# Changing a minibinder against the toxin RelE

The target was the addiction module toxin RelE from Verrucomicrobiota, possibly a single domain of it: MRLTPAPDRHNLCRVRVIKEKFLREAAPAKSKAGKWLLTWIAVVKNADWRSIRDVRATYPSADPVKVASGRMVTIFNVCGNDFRLITAIHYDKQRLYTLRFMTHADYSKNDWKKEL

The starting design was a 93-residue minibinder: NEEEEEEENMTETEFEMKAYDILLDAMEMFLERNGINVEISEELLERLFKAVMKDKRYVRALRRYRPGDDKEKILIKFFPPVARVLAEYLAEQ

Here is the predicted structure of the unmutated complex.
């Protein structure tokens, strides 16, 4: 990873992860998925994400998707392609909401897209 | 192309997200107005959420709030549970 942190863009530069406990309970902490999610939480909490471009600079595969409510969600690949983490990001307030965590198979059914 | 989901039937997920967003705003405003320098931890926010969800008055207020309503008015409505939960949380530190 090339470290080129942006200079102070704003006085407050870190994303808050809402319902972080959801992720800690989504997989055993010692499992592959659990370890990946704990690392992801640490990365996000130290991120200054102002748009999908910033997200993709850290996670190139992050996928912005509009769901049935008209809301934009951002999807992360977890453990390669094993799981999907579905989030909503309020960039203006630096808040990330954890919405769903599921296997790739369940994600591909698209039921979550109609529920959100 | 998606079937149109009407806002009349807010999903549990959308309600929870709306609730956390409003409650976090309320706690931030409360702390700022009172000059209290406390980090809002995940546990503190969860305690507030649980306390609010147990009170039908607050749940109803969260459900009725719409974009365009007076945001400050709804945040101030939550100051009593914010103050109580914060005081209890800090007493345990």

The binder's second helix lay across the target's strands, meeting Ile18, Arg71, Arg95, Tyr97 and Leu99, with Lys19 and Lys93 nearby. The following loop and helix reached target Arg16, Glu20 and Lys21.

All structures and binding outcomes here were predicted, with no measurements behind them. Each step changed the template, meaning the best design so far, and was compared with it.

## Step 1: p.Glu5Asp and p.Met17Asp

Binder Glu5 had no lasting partner, while Met17 rested against target Arg71, Ala88 and Tyr97. Predicted binding was far weaker, with no reliable placement of the binder. A short, charged aspartate probably could not replace methionine's nonpolar contact, though the changes were not separated.

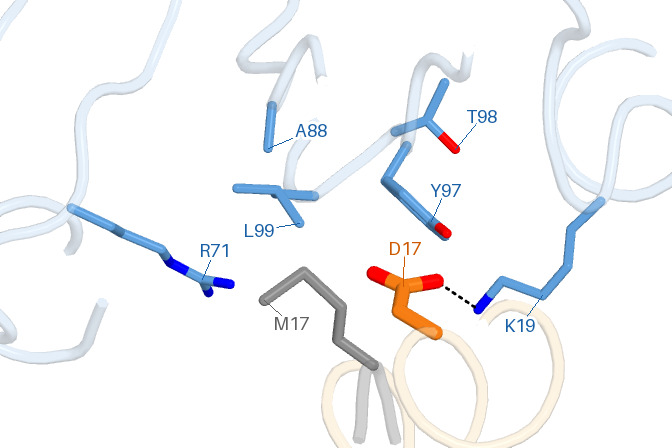
The p.Met17Asp change near target Arg71, Ala88 and Tyr97, with the old side chain gray, the new one orange and target residues blue. Dashes in these pictures mark polar contacts in a single prediction; the text follows the consensus of the predictions, so the two can differ.

## Step 2: p.Glu5Lys and p.Glu42Ile

Alongside the unengaged Glu5, this step replaced binder Glu42, which hydrogen-bonded to the backbone of target Glu20 and Lys21. A large predicted loss followed, leaving the docking uncertain. Isoleucine's side chain cannot hydrogen-bond, which may explain it.

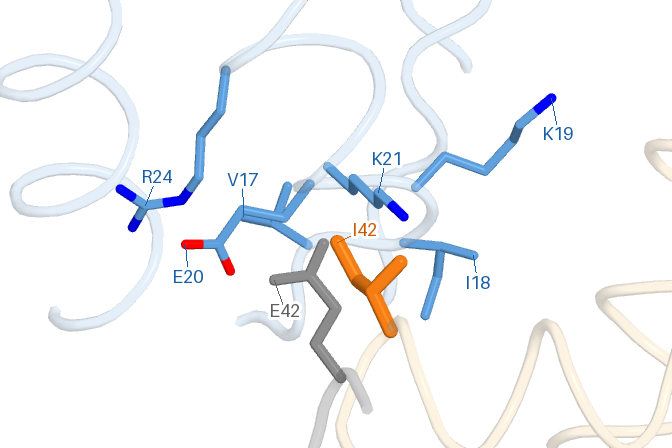
The p.Glu42Ile change beside target Glu20 and Lys21.

## Step 3: p.Glu28Met and p.Glu42Asp

Binder Glu28 formed a salt bridge with target Arg95, and Glu42 held the backbone of target Glu20 and Lys21. Predicted affinity was essentially unchanged, and the template stayed. Both new residues only grazed the target, but the binder shifted and its Asp21 gained a bridge to target Lys93, perhaps compensating.

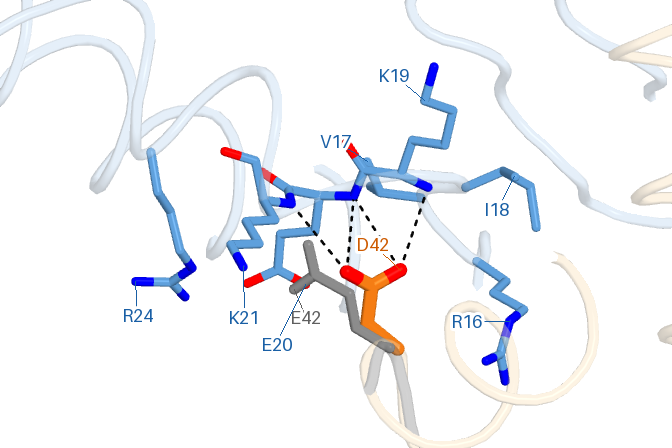
The p.Glu42Asp change near target Lys19, Glu20 and Lys21.

## Step 4: p.Leu24Tyr and p.Asp25Gln

Binder Leu24 leaned on target Arg16 and Arg95, while Asp25 paired with target Lys93 and Arg95. Predicted affinity was much lower, and no dependable complex emerged. Tyrosine may have crowded the arginines, and neutral glutamine could not form salt bridges.

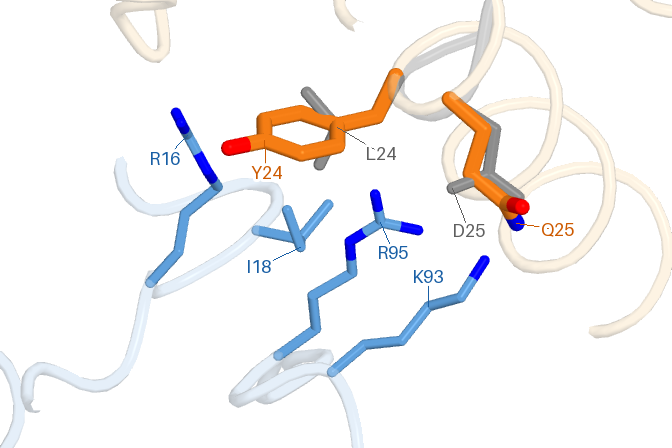
The p.Leu24Tyr and p.Asp25Gln changes, overlaid on the earlier pose, near target Arg16, Lys93 and Arg95.

## Step 5: p.Asp21Leu and p.Asp25Gln

Both binder aspartates bridged to target Arg95; Asp21 also hydrogen-bonded to target Tyr97, and Asp25 reached target Lys93. The predicted loss was large, with the binder's position unresolved. Removing the acids probably left this positive patch poorly matched.

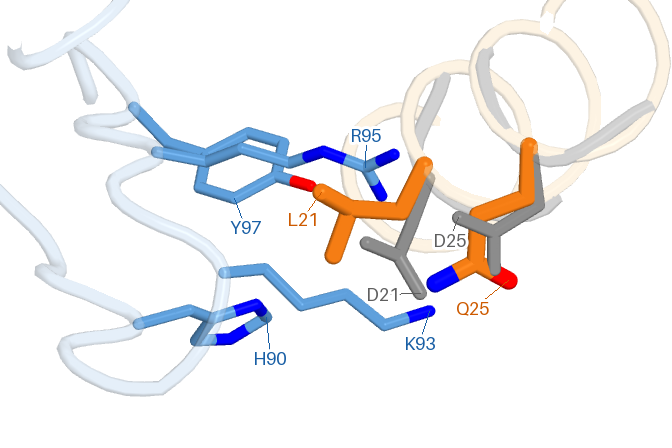
The p.Asp21Leu and p.Asp25Gln changes, overlaid on the earlier pose, near target Lys93, Arg95 and Tyr97.

## Step 6: p.Glu28Arg and p.Ile40Met

Binder Glu28 paired with target Arg95, and Ile40 made a backbone hydrogen bond to target Arg16. The variant had far weaker predicted binding and no trustworthy docking. Since methionine had been tolerated at 28, repulsion from the new arginine seemed likelier than the lost bridge alone, though Met40 could have contributed.

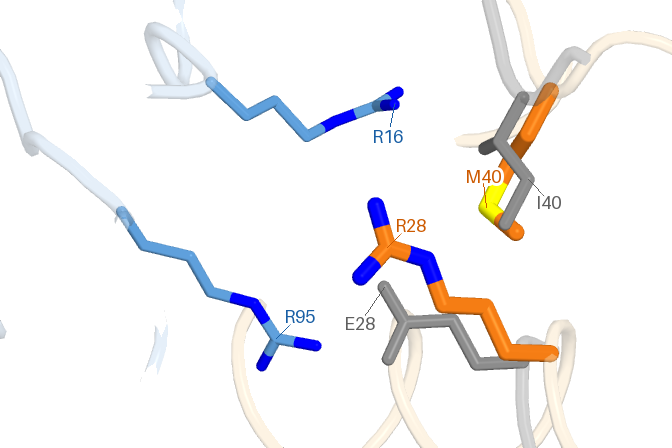
The p.Glu28Arg and p.Ile40Met changes by target Arg16 and Arg95.

## Step 7: p.Met27Leu and p.Lys50Glu

Neither binder Met27 nor Lys50 touched the target consistently. Predicted binding was stronger, and this became the template. The new residues made no lasting contact either, but binder Ile40 settled against target Arg16 and Glu42 bridged to target Arg24. A more negative binder may have suited this basic surface.

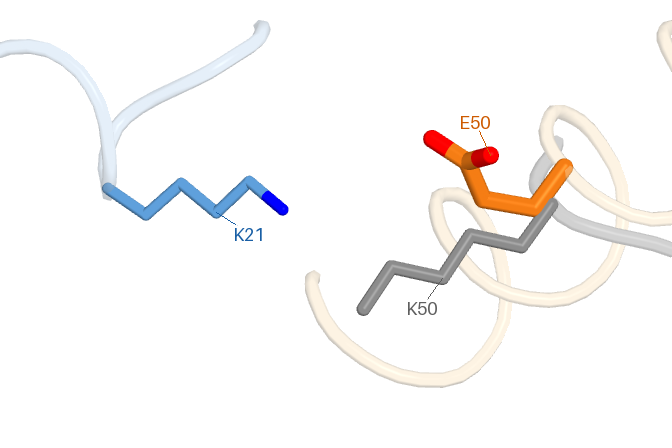
The p.Lys50Glu change with target Lys21.

## Step 8: p.Glu16Asp and p.Glu42Ile

Binder Glu16 lay against target Lys19 in a salt bridge, while Glu42 bonded to target Arg24 and the Lys21 backbone. Predicted affinity fell sharply, and the binder could not be placed reliably. This echoed step 2, casting suspicion on isoleucine at a polar position.

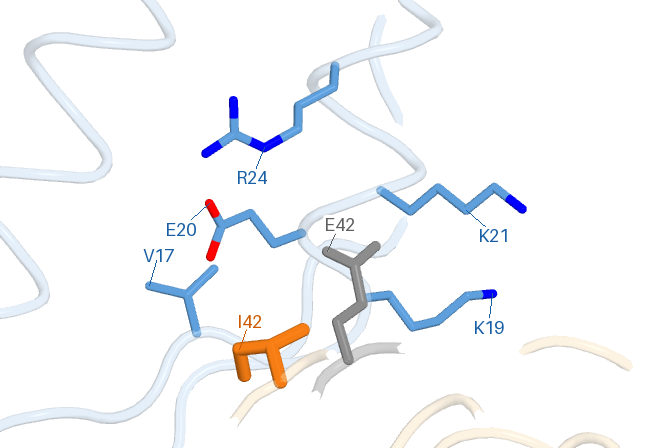
The p.Glu42Ile change near target Glu20, Lys21 and Arg24.

## Step 9: p.Glu28Asp and p.Ile40Tyr

Binder Glu28 bridged to target Arg95, and Ile40 met target Arg16 through both packing and a backbone hydrogen bond. The result was a predicted loss. Asp28 bridged to target Arg9, Arg16 and Arg95, but Tyr40 kept only the packing, and binder Thr13 left target Leu99. Those losses may have outweighed the added bridges.

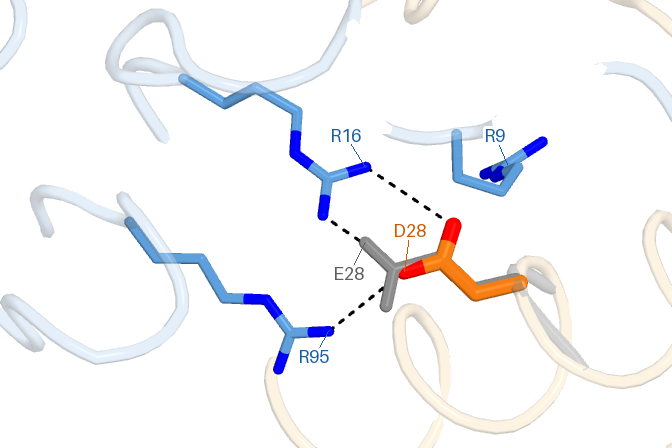
The p.Glu28Asp change near target Arg9, Arg16 and Arg95, with the old binder overlaid on the new pose.

## Step 10: p.Glu42Ser and p.Leu75Met

Binder Glu42 held target Lys21 and Arg24 but sat near the like charge of target Glu20; Leu75 had no regular partner. Predicted binding held level, so neither change was kept. Ser42 hydrogen-bonded to the target's Glu20 backbone, and binder Glu46 engaged target Lys19, Glu20 and Lys21, plausibly offsetting the lost bridge.

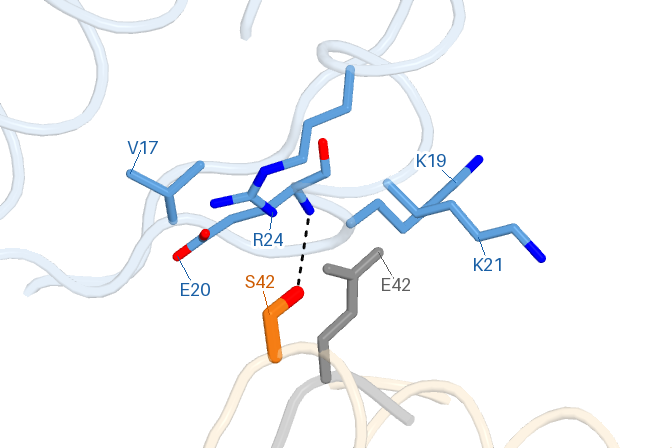
The p.Glu42Ser change beside target Glu20, Lys21 and Arg24.

## Step 11: p.Asn9Gly and p.Leu75Met

Binder Asn9 and Leu75 both lacked stable target contacts. Predicted affinity stayed about the same, as did the template. Their replacements also stayed clear of the target, consistent with the neutral result.

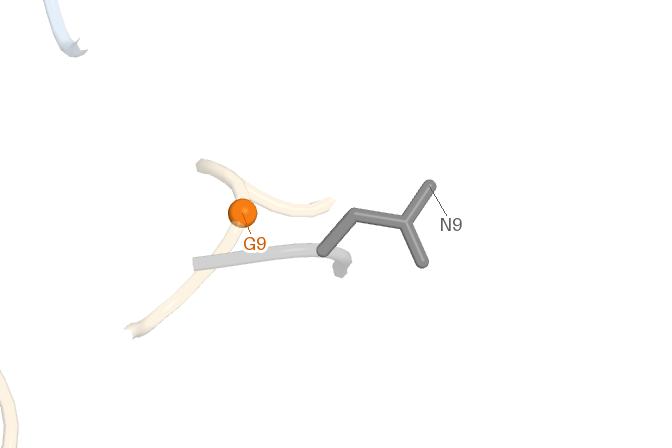
The p.Asn9Gly change, with no target residue close enough to draw.

## Step 12: p.Thr13Ala and p.Glu42Ser

Binder Thr13 nestled against target Leu99 and Leu116, while Glu42 contacted target Glu20, Lys21 and Arg24. The pair brought a predicted gain and entered the template. Ala13 merely brushed target Leu116, and Ser42 again bonded to the target's Glu20 backbone. Step 10 hinted that alanine mattered, perhaps by favoring the helix, but it was never tested alone.

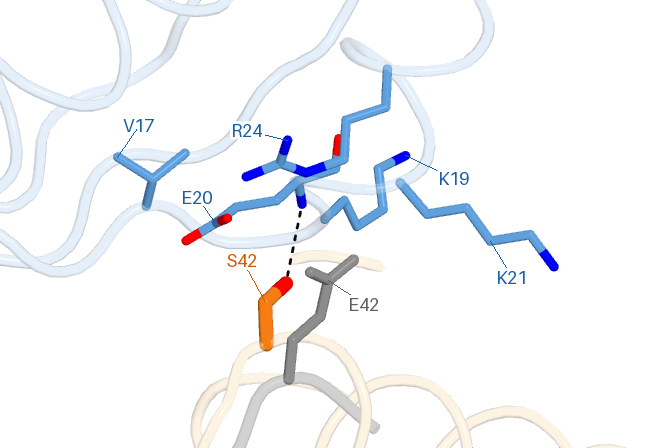
The p.Glu42Ser change near target Lys19, Glu20 and Lys21.

## Step 13: p.Glu32Lys and p.Glu50Lys

Binder Glu32 had no persistent contact, and Glu50 just reached target Lys21. Predicted binding was weaker. Lys32 found no partner, while Lys50 brought positive charge near target Lys21, suggesting repulsion and agreeing with step 7.

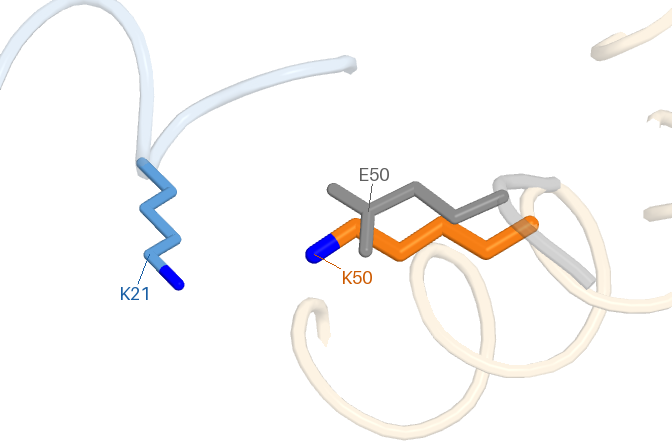
The p.Glu50Lys change near target Lys21.

## Step 14: p.Glu14Ser and p.Met17Phe

Binder Glu14 hydrogen-bonded to target Ser69 and bridged to target Arg71; Met17 lay against target Arg71, Tyr97 and Leu99. Predicted affinity was far lower, with no credible binding arrangement. Serine gave up the charge, and rigid phenylalanine may not have fitted where flexible methionine had.

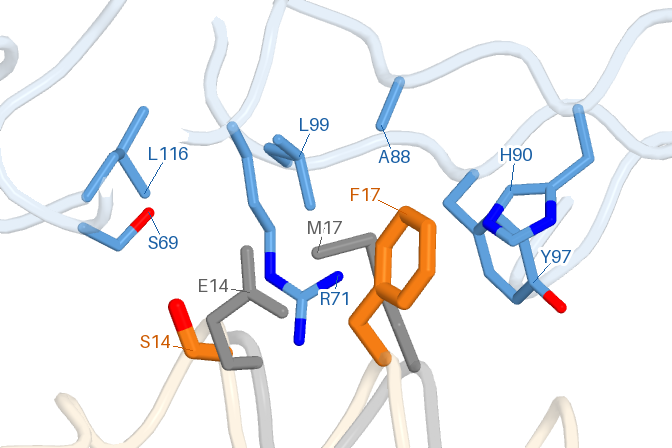
The p.Met17Phe and p.Glu14Ser changes among target Ser69, Arg71, Tyr97 and Leu99.

## Step 15: p.Phe49Tyr and p.Pro80Leu

Binder Phe49 and Pro80 lay outside the regular contacts. Predicted affinity was higher, and both changes joined the template. Neither new residue engaged the target, so contacts did not explain the gain. Replacing a proline may have steadied the binder's fifth helix.

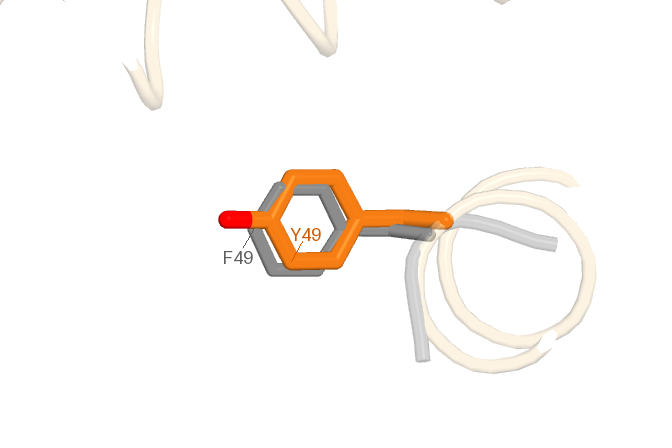
The p.Phe49Tyr change, with no target residue within drawing range.

## Step 16: p.Asn37Glu and p.Phe79Tyr

Neither binder Asn37, in a loop, nor Phe79, in the fifth helix, had a consistent target partner. This step produced a predicted loss. The replacements had no partners either, leaving the cause unclear.

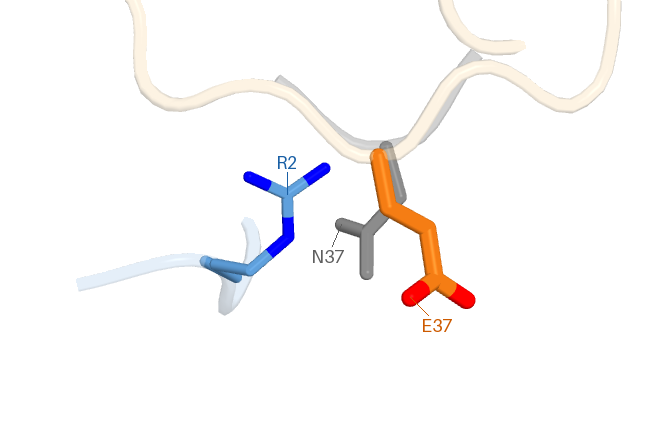
The p.Asn37Glu change with target Arg2.

## Step 17: p.Thr11Asn and p.Leu24Arg

Binder Thr11 touched target Leu116, and Leu24 sat against target Arg16 and Arg95. Predicted binding was much weaker, and the docking became uncertain. Arginine would add bulk and positive charge beside the target's arginines; with step 4, this suggested limited room at 24.

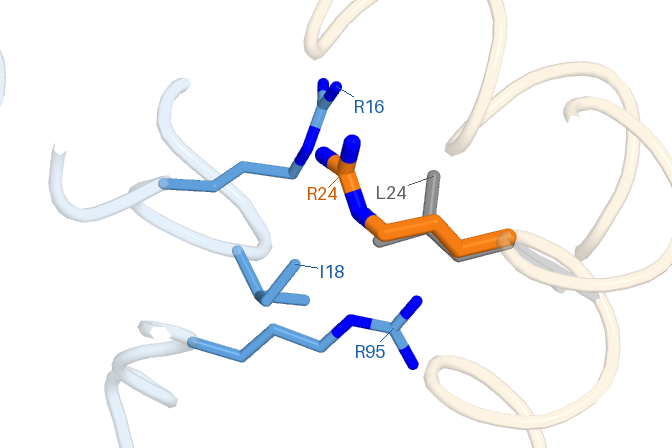
The p.Leu24Arg change, overlaid on the earlier pose, near target Arg16, Ile18 and Arg95.

## Step 18: p.Asn34Phe and p.Ile40Asp

Binder Asn34 was unengaged, while Ile40 lay against target Arg16 and bonded to it through the backbone. Predicted affinity was lower. Asp40 only skimmed target Lys45, and although binder Ser41 picked up target Arg16, Ser42 lost target Glu20. Isoleucine had probably helped position this loop.

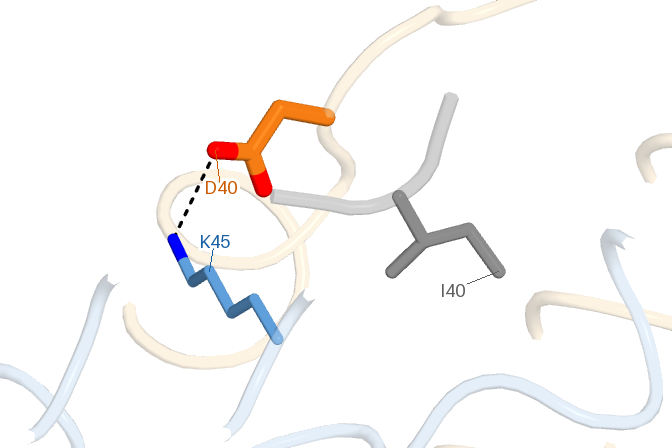
The p.Ile40Asp change near target Lys45, with the old binder overlaid on the new pose.

## Step 19: p.Glu16Asp and p.Glu32Asp

Binder Glu16 packed and paired with target Lys19, and Glu32 lightly touched target Arg9. Shortening both gave a predicted loss. Asp16 kept its bridge and Asp32 gained one to target Arg9, but the binder shifted, and neither Asp16 nor binder Glu46 still lay against target Lys19. The shorter reach may have cost that packing.

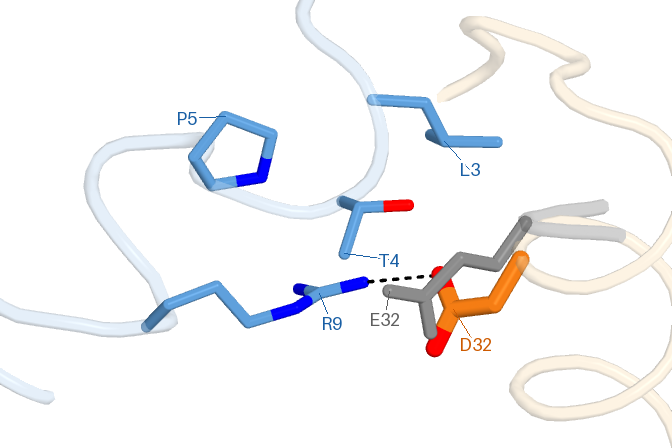
The p.Glu32Asp change near target Pro5 and Arg9.

## The final design

The best design came from step 15 and carried p.Thr13Ala, p.Met27Leu, p.Glu42Ser, p.Phe49Tyr, p.Lys50Glu and p.Pro80Leu. Its predicted binding was far stronger than the starting design's, with a confidently modelled interface.

Final sequence: NEEEEEEENMTEAEFEMKAYDILLDALEMFLERNGINVEISSELLERLYEAVMKDKRYVRALRRYRPGDDKEKILIKFFLPVARVLAEYLAEQ

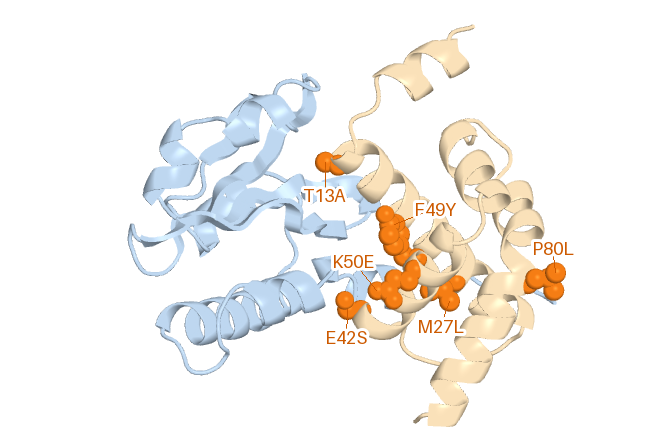
The whole final complex, with the target pale blue, the binder pale orange and side chains that differ from the start as orange spheres.

## What this target wants from a binder

Because changes came in pairs, preferences at single positions remained inferences. The predictions favored acids facing the target's basic residues: binder Glu14 at Arg71, Glu16 at Lys19, and Asp21 and Asp25 at Lys93 and Arg95. Binder Glu28 also met target Arg95 but appeared more replaceable.

Between those charges, they favored flexible, nonpolar Met17 against target Arg71, Tyr97 and Leu99, and moderately sized Leu24 and Ile40 against target Arg16. Binder Tyr20, never varied, covered target Ile18 and Lys19. Near target Glu20 and Lys21, a polar residue such as Ser42 fitted, supported by binder Glu46.

The predictions disfavored positive charge at binder positions 24, 28 and 50, isoleucine at 42, loss of the central aspartates, and the replacements tried at 17, 24 and 40. Extra salt bridges did not ensure a predicted gain when packing or backbone hydrogen bonds were lost.